The binder covered a mixed surface on a DUF4258 domain-containing protein from Chlorobiaceae. Arginine-rich helices supplied positive charge, neighboring strands offered hydrophobic side chains, and loops added acidic and polar groups.

Target sequence: MLILTRHCKEMLEQRNIVETLVYSAVEKPDKVENHDDGTRHYLKKIDNNNKWLRIIVNVQEDPNKAVTAFFDRRLRKKV

The starting antibody Fv: VH: EVQLVESGGGLVQPGGSLRLSCAASGFDFDDSFMSWVRQAPGKGPEWVANIDDDGEDKHYVDSVKGRFTISRDNAKNSLYLQMNSLRAEDTAVYYCARQDKAFMKFEYWGQGTLVTVSS VL: DIQMTQSPSSLSASVGDRVTVTCRASEFIDNELNWYQQKPGKAPKVLIYAASRLASGVPSRFSGSGSGTDFTLTISSLQPEDFATYYCQQYDKFPWTFGQGTKLEIK

In silico complex, binder last:
Amino acid sequence: MLILTRHCKEMLEQRNIVETLVYSAVEKPDKVENHDDGTRHYLKKIDNNNKWLRIIVNVQEDPNKAVTAFFDRRLRKKV
Amino acid sequence: EVQLVESGGGLVQPGGSLRLSCAASGFDFDDSFMSWVRQAPGKGPEWVANIDDDGEDKHYVDSVKGRFTISRDNAKNSLYLQMNSLRAEDTAVYYCARQDKAFMKFEYWGQGTLVTVSS
Amino acid sequence: DIQMTQSPSSLSASVGDRVTVTCRASEFIDNELNWYQQKPGKAPKVLIYAASRLASGVPSRFSGSGSGTDFTLTISSLQPEDFATYYCQQYDKFPWTFGQGTKLEIK
Repeated sequence: MLILTRHCKEMLEQRNIVETLVYSAVEKPDKVENHDDGTRHYLKKIDNNNKWLRIIVNVQEDPNKAVTAFFDRRLRKKV
Repeated sequence: EVQLVESGGGLVQPGGSLRLSCAASGFDFDDSFMSWVRQAPGKGPEWVANIDDDGEDKHYVDSVKGRFTISRDNAKNSLYLQMNSLRAEDTAVYYCARQDKAFMKFEYWGQGTLVTVSS
Repeated sequence: DIQMTQSPSSLSASVGDRVTVTCRASEFIDNELNWYQQKPGKAPKVLIYAASRLASGVPSRFSGSGSGTDFTLTISSLQPEDFATYYCQQYDKFPWTFGQGTKLEIK
């Protein structure tokens, strides 16, 4: 079960990211990163744009909370 | 070592303008969300504005909307705050801060630059 | 805007004391709250994030608890370097807001 924080919903609206894309990216990610701050980052490659959608999820909460999402244009430099 | 160095503060009359700069080093500035946070003498901090890593998303506290503009130049590792139509209530130390993407926490701050708006 | 109200505004305590500071949000913010420490002439330093998570490098004598609207920062055994002003900050929605602070002074 995944819920979105109020901040996450605000950023989705501003960034024109539909919520269903967030749920699908968490369900079927292309990459997953576990971070020391208690978050898991789900990454989904978006077709034909060479773009990566990054969903940051606080996994120390039950249910898990998506805290933000954005297009990570810098993913290849980081990997 | 992460470093954030603000500059451009000073004494200005009401209605005047200043441009603050923040030079960043020791981290990947291009991949960072940044904020300006101010603190009036004897008061707690007040978040002023933020900007995402490519400059697409900007947010402002209502009291500065239409007067202040946050911007960045990733080629120069620099963050800016253009302040127009300054008021006495804008008097504060202005901090450049690196903003965490997950928990919106300000882990790294500069030393601050003082802006005094007075006749 | 979400107003953050801290109490007490100030307190005096001795080294070794257990100290508790509270923060109340004007509306439900779940656990979207950070705590900061600020010493005179310095920028704030993050201590706690997500209401209860200890930031990197912060001593374990610091802890946070609470959810919803009521939050607590606790120092289990006060040290000389802990005399400072403490601020809470909500990040549930824009604009992000800080409390007015609690000043902790040596007795």

All structures and outcomes here were computed predictions, not laboratory measurements. Numbering runs sequentially along each chain. Binder residues are marked heavy or light, and all others belong to the target.

At the start, acidic heavy-chain residues faced R15, R73 and R74, while acidic light-chain residues faced R6 and K65. Between them, nonpolar groups lay against H7, T39 and F70.

## Round 1

Heavy D31Q + heavy F103T + light R53S altered three loops. Heavy D31 had rested on R74 near the like-charged D72, heavy F103 had covered D37 and T39, and light R53 had hydrogen-bonded to Q60 and the D37 backbone. The combination was predicted to impair binding severely and was dropped. No reliable bound arrangement emerged, perhaps because two supports around D37 were shortened together.

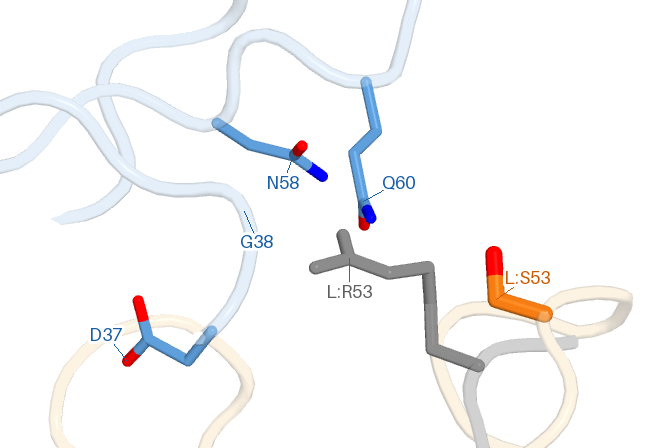
Light R53S is shown near D37, N58 and Q60, with the old side chain gray, the new one orange and target residues blue. Here and below, any dashes link polar atoms that lie close in one sampled model; the text follows the consensus of the predictions, so the two can differ.

## Round 2

In heavy Q99Y + light N31T, the first position had lacked a stable contact, while the second, in CDR-L1, had hydrogen-bonded to E61 and K65. The pair was predicted to improve binding and became the best design so far. Light T31 kept those bonds and also packed against E61, plausibly through its methyl group. Elsewhere, light F94 gained a backbone hydrogen bond with E10, and heavy H59 lost its bond to Q14. Heavy Y99 made no lasting contact but may have helped indirectly.

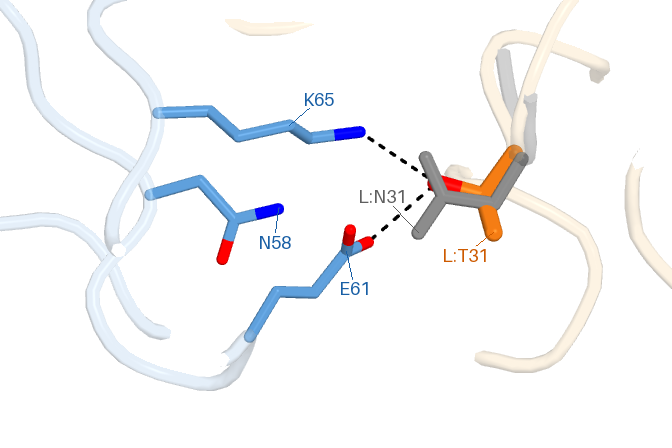
Light N31T is shown with N58, E61 and K65.

## Round 3

Next came light R53T + light D92W + light F94N. Light R53 had bonded to D37, N58 and Q60. In CDR-L3, light D92 had paired with R6 and the H7 backbone, and light F94 had covered H7, E10 and M11. Predicted binding was greatly impaired, and the variant was discarded. It could not be placed with confidence, possibly because hydrogen bonding, charge pairing and packing were all disturbed.

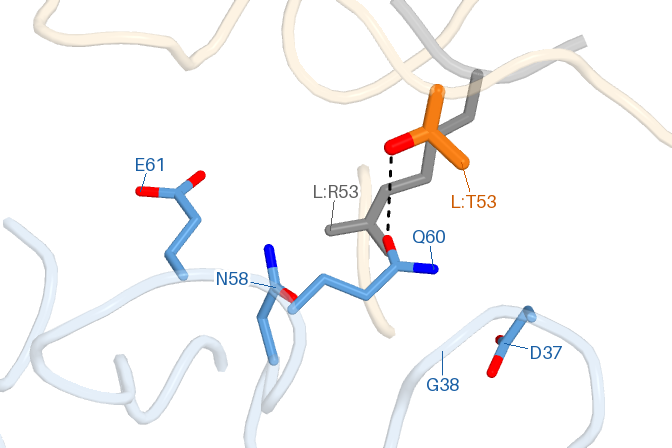
Light R53T appears beside D37, N58 and Q60.

## Round 4

Heavy K101Y + light D92E replaced a CDR-H3 lysine lying on F70 and lengthened the acid paired with R6. These replacements were predicted to impair binding sharply and were not kept. Yet heavy Y101 reached both I56 and F70, and light E92 preserved the salt bridge. Heavy D57 lost its hydrogen bond to Q14, but the contacts did not explain so large a decline.

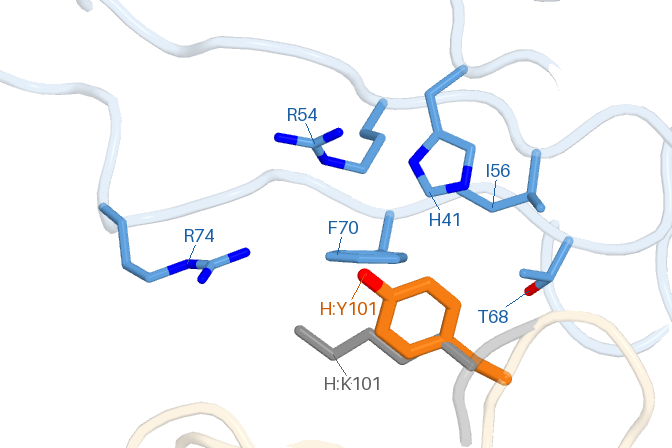
Heavy K101Y is drawn with I56, T68 and F70.

## Round 5

Heavy D53G + heavy D54P + light E32I removed two CDR-H2 acids beside R73 and a CDR-L1 acid that paired with K65 near E61. The set was predicted to impair binding greatly, leaving the round 2 design in place. No dependable complex was modelled. Lost charge attraction was one possible cause, and flexible glycine next to rigid proline may also have reshaped the loop.

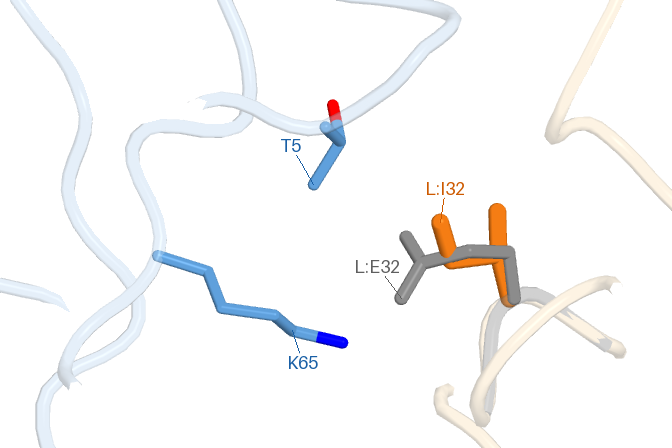
Light E32I is overlaid on the earlier design's pose, near T5 and K65.

## Round 6

Before heavy D30Y + heavy F33M + light Y49S, heavy D30 had no consistent partner, heavy F33 lay on F70, and the framework residue light Y49 lay on D37. A large impairment of binding was predicted, and the set was rejected. Heavy Y30 only grazed R74, while heavy M33 and light S49 lost steady contact. The two original rings probably filled space that their replacements could not.

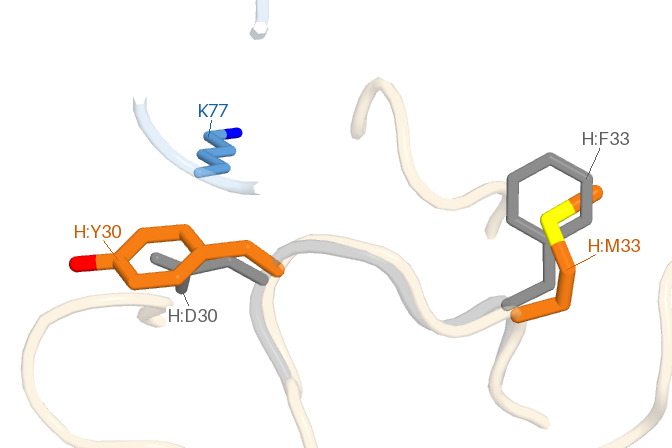
Heavy D30Y + heavy F33M are shown with K77, with the old binder superimposed on the new pose.

## Round 7

Heavy D30T + heavy A102W changed the same unpartnered acid and a CDR-H3 alanine that brushed D37, T39, I56 and V67. Together they were predicted to impair binding severely, so neither was retained. The binder had no convincing placement. An alanine close to so many residues may have left too little room for an indole ring.

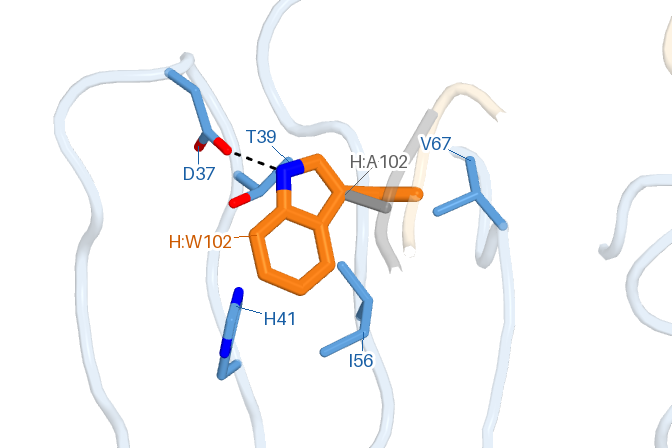
Heavy A102W is shown among D37, T39, I56 and V67.

## Round 8

Heavy M104S + light F94M + light W96F changed three residues packed around H7, of which light F94 also touched E10 and M11. This combination was predicted to improve binding and was carried forward. Light M94 and light F96 still packed against H7, while heavy S104 only skimmed it. Farther away, heavy D52 gained a salt bridge to R73, and heavy H59 replaced heavy D57 in bonding to Q14. Less bulk around H7 may have let the whole binder settle differently.

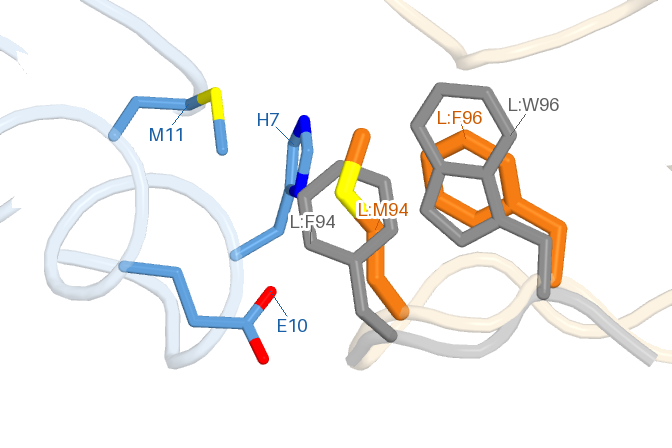
Light F94M + light W96F appear with H7, E10 and M11.

## Round 9

Heavy D52A + heavy Y99F + heavy S104A removed the acid newly paired with R73 and the hydroxyls of two residues at the edge of H7. Binding was predicted to be strongly impaired relative to the round 8 design, which stayed. None of the new side chains held a contact. The lost salt bridge was the most visible explanation, although either hydroxyl could have mattered.

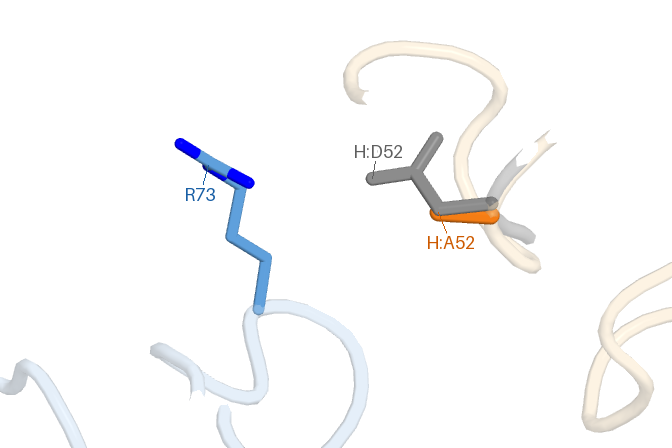
Heavy D52A is drawn beside R73.

## Round 10

In heavy D31Y + light F28A, the aspartate had formed a salt bridge with R74, and the phenylalanine had shared a backbone hydrogen bond with R6. The pair was predicted to impair binding greatly and was set aside. Heavy Y31 met R74 through packing and a backbone hydrogen bond, while light A28 scarcely reached R6. Lost charge pairing or a shifted CDR-L1 could have been responsible.

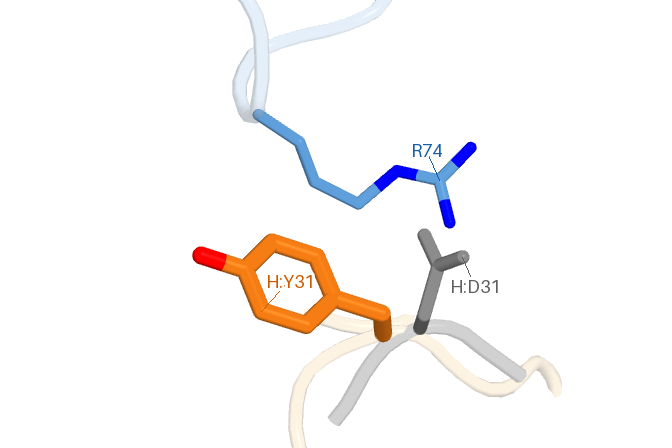
Heavy D31Y is shown next to R74.

## Round 11

Heavy D30S + heavy D57Q + heavy A102M changed, respectively, a backbone hydrogen-bond partner of R74, the acid paired with R15, and the alanine near I56 and V67. The predicted result was severely impaired binding, and the variant was dropped. Its position on the target was uncertain. As in round 7, crowding at heavy position 102 was plausible, though neutralizing heavy D57 offered another explanation.

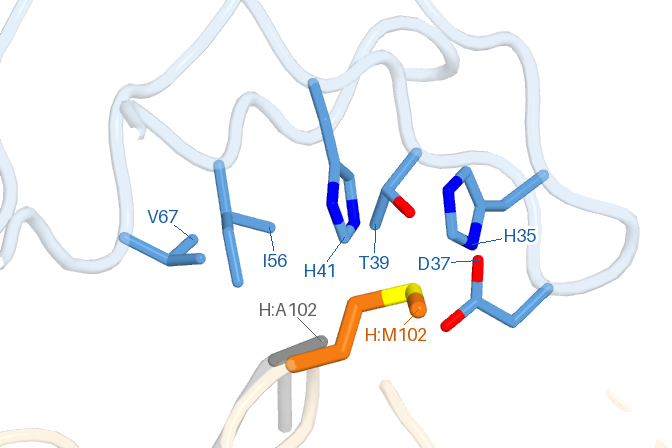
Heavy A102M is overlaid on the earlier design's pose, among D37, T39, I56 and V67.

## Round 12

Heavy D31L + heavy F33W + light K93S followed. In CDR-H1, heavy D31 had paired with R74 and heavy F33 had touched F70, while light K93 had lain against the similarly charged R6. The replacements were predicted to improve binding, giving a new best design so far. Light S93 hydrogen-bonded to R6 and E10, and heavy W33 spanned R15 and F70. Heavy L31 packed against R74, whose salt bridge passed to heavy D53. Reduced repulsion and a broader ring may both have contributed.

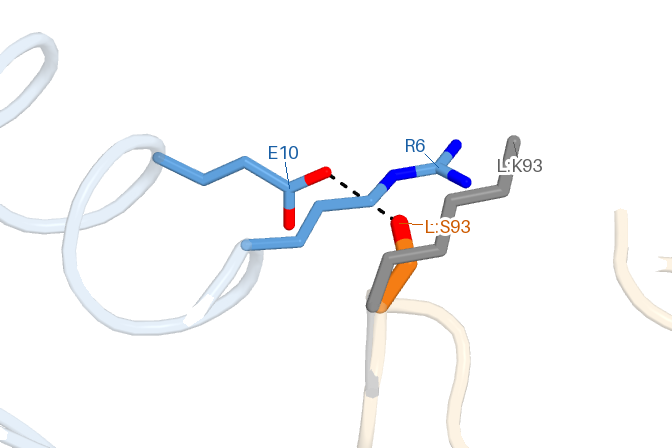
Light K93S appears with R6 and E10.

## Round 13

Heavy S104L + light T31K + light S93Q enlarged three small residues. The first had skimmed H7, the second had bonded to E61 and K65, and the third to R6 and E10. They were predicted to impair binding heavily and were not adopted. Light Q93 kept its bonds and heavy L104 packed against H7 and V67, but light K31 lost contact, perhaps repelled by K65. Heavy W33 left F70 and the salt bridges to R73 disappeared, suggesting a displaced heavy chain.

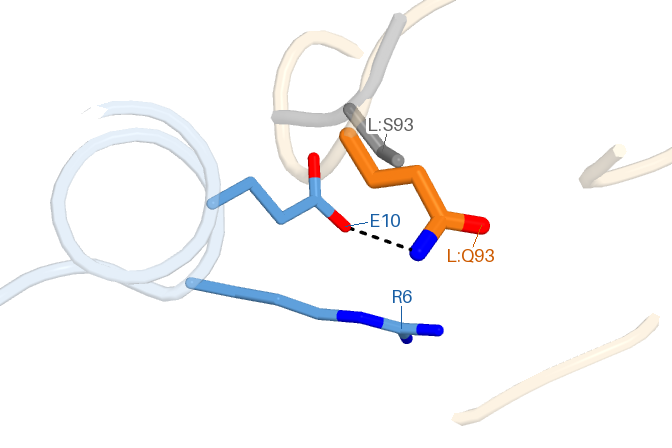
Light S93Q is drawn with R6 and E10.

## Round 14

Heavy L31F + heavy W33F put phenylalanine in place of the leucine on R74 and the tryptophan on R15 and F70. This was predicted to impair binding, though less than the previous round, and the round 12 design remained. Heavy F31 touched R73 and R74, but heavy D52 and heavy D53 lost their salt bridges to them, and heavy F33 no longer reached R15. The added packing apparently did not repay those losses.

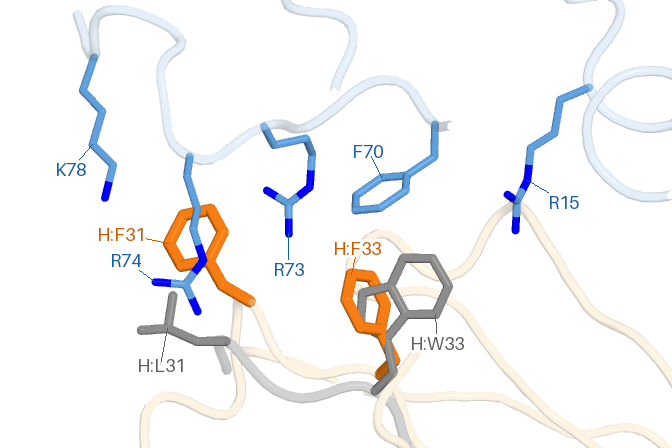
Heavy L31F + heavy W33F are shown with R15, F70, R73 and R74.

## Round 15

Light E32Y + light Y49K + light S93R replaced a salt-bridge partner of K65, a tyrosine bonded to the D37 backbone, and the serine bonded to R6 and E10. Predicted binding was greatly impaired, and all three were discarded. Light Y32 lay on T5 without the salt bridge, light K49 found no stable partner, and light R93 put positive charge back beside R6. The light chain had probably become too positive for this basic patch.

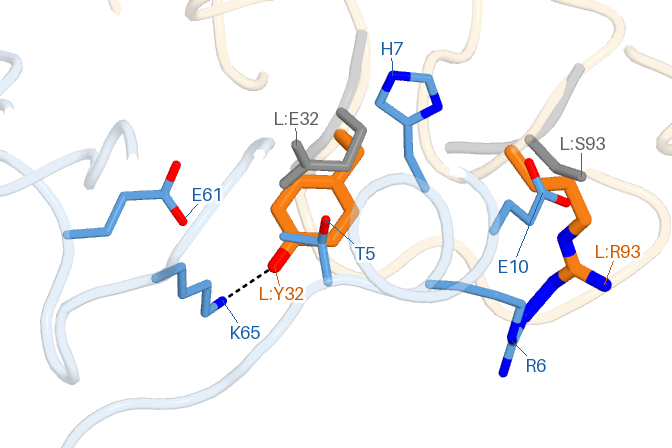
Light S93R + light E32Y appear with T5, R6, E10 and K65.

## Round 16

Before heavy D57G + heavy F103R + heavy S104T, the aspartate paired with R15, the phenylalanine covered D37, T39 and N58, and the serine grazed H7. The set was predicted to impair binding sharply and was rejected. Heavy R103 bonded to N58 and Q60 but no longer covered D37 or T39, while heavy T104 still only brushed H7. Heavy G57 lost R15, heavy D52 switched from R73 to R15, and heavy D53 lost R74. Removing one acid may have rearranged the whole charge network.

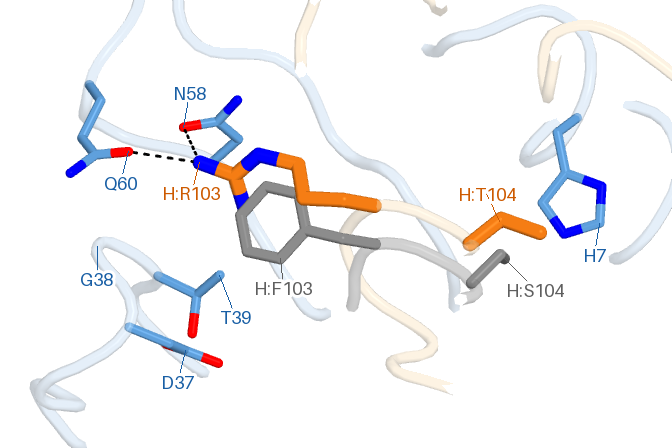
Heavy F103R + heavy S104T are drawn with H7, D37, T39, N58 and Q60.

## The resulting design

The round 12 design was best overall and was predicted to bind far better than the start. It carried heavy D31L + heavy F33W + heavy Q99Y + heavy M104S and light N31T + light K93S + light F94M + light W96F.

Its sequence: VH: EVQLVESGGGLVQPGGSLRLSCAASGFDFDLSWMSWVRQAPGKGPEWVANIDDDGEDKHYVDSVKGRFTISRDNAKNSLYLQMNSLRAEDTAVYYCARYDKAFSKFEYWGQGTLVTVSS VL: DIQMTQSPSSLSASVGDRVTVTCRASEFIDTELNWYQQKPGKAPKVLIYAASRLASGVPSRFSGSGSGTDFTLTISSLQPEDFATYYCQQYDSMPFTFGQGTKLEIK

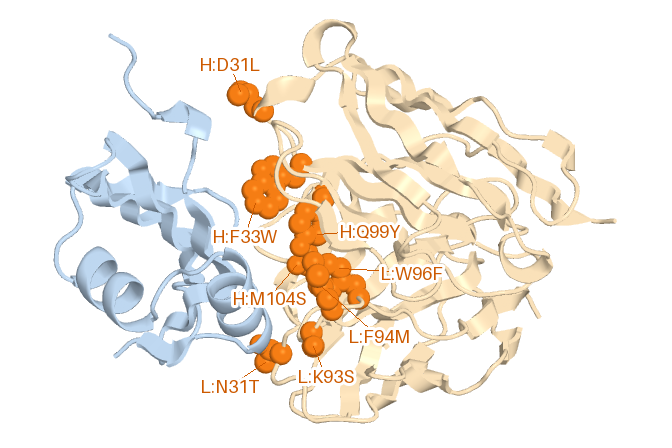
The final complex is shown with the target pale blue, the binder pale orange and side chains that differ from the start as orange spheres.

Because replacements always came in groups, preferences at single positions remained inferences. The predictions favored acids facing the target's basic residues: heavy D52 and heavy D54 at R73, heavy D53 at R74, heavy D57 at R15, light E27 at R6, and light D30 and light E32 at K65. Small hydroxyl residues suited sites of mixed charge, with light T31 at E61 and K65 and light S93 at R6 and E10. Light R53 added hydrogen bonds around D37, N58 and Q60, and light D92 held the H7 backbone.

For packing, the predictions favored a broad ring at heavy 33 over R15 and F70, leucine at heavy 31 against R74, the long chain of heavy K101 over I56 and F70, and phenylalanine at heavy 103 over D37 and T39. Around H7 they favored moderate bulk, supplied by light M94 and light F96 beside a small heavy S104.

They disfavored large side chains at heavy 102, positive charge at light 31 or light 93, and loss of the CDR-H2 acids. Extra local contacts were a poor guide to predicted binding when established salt bridges were lost along the way.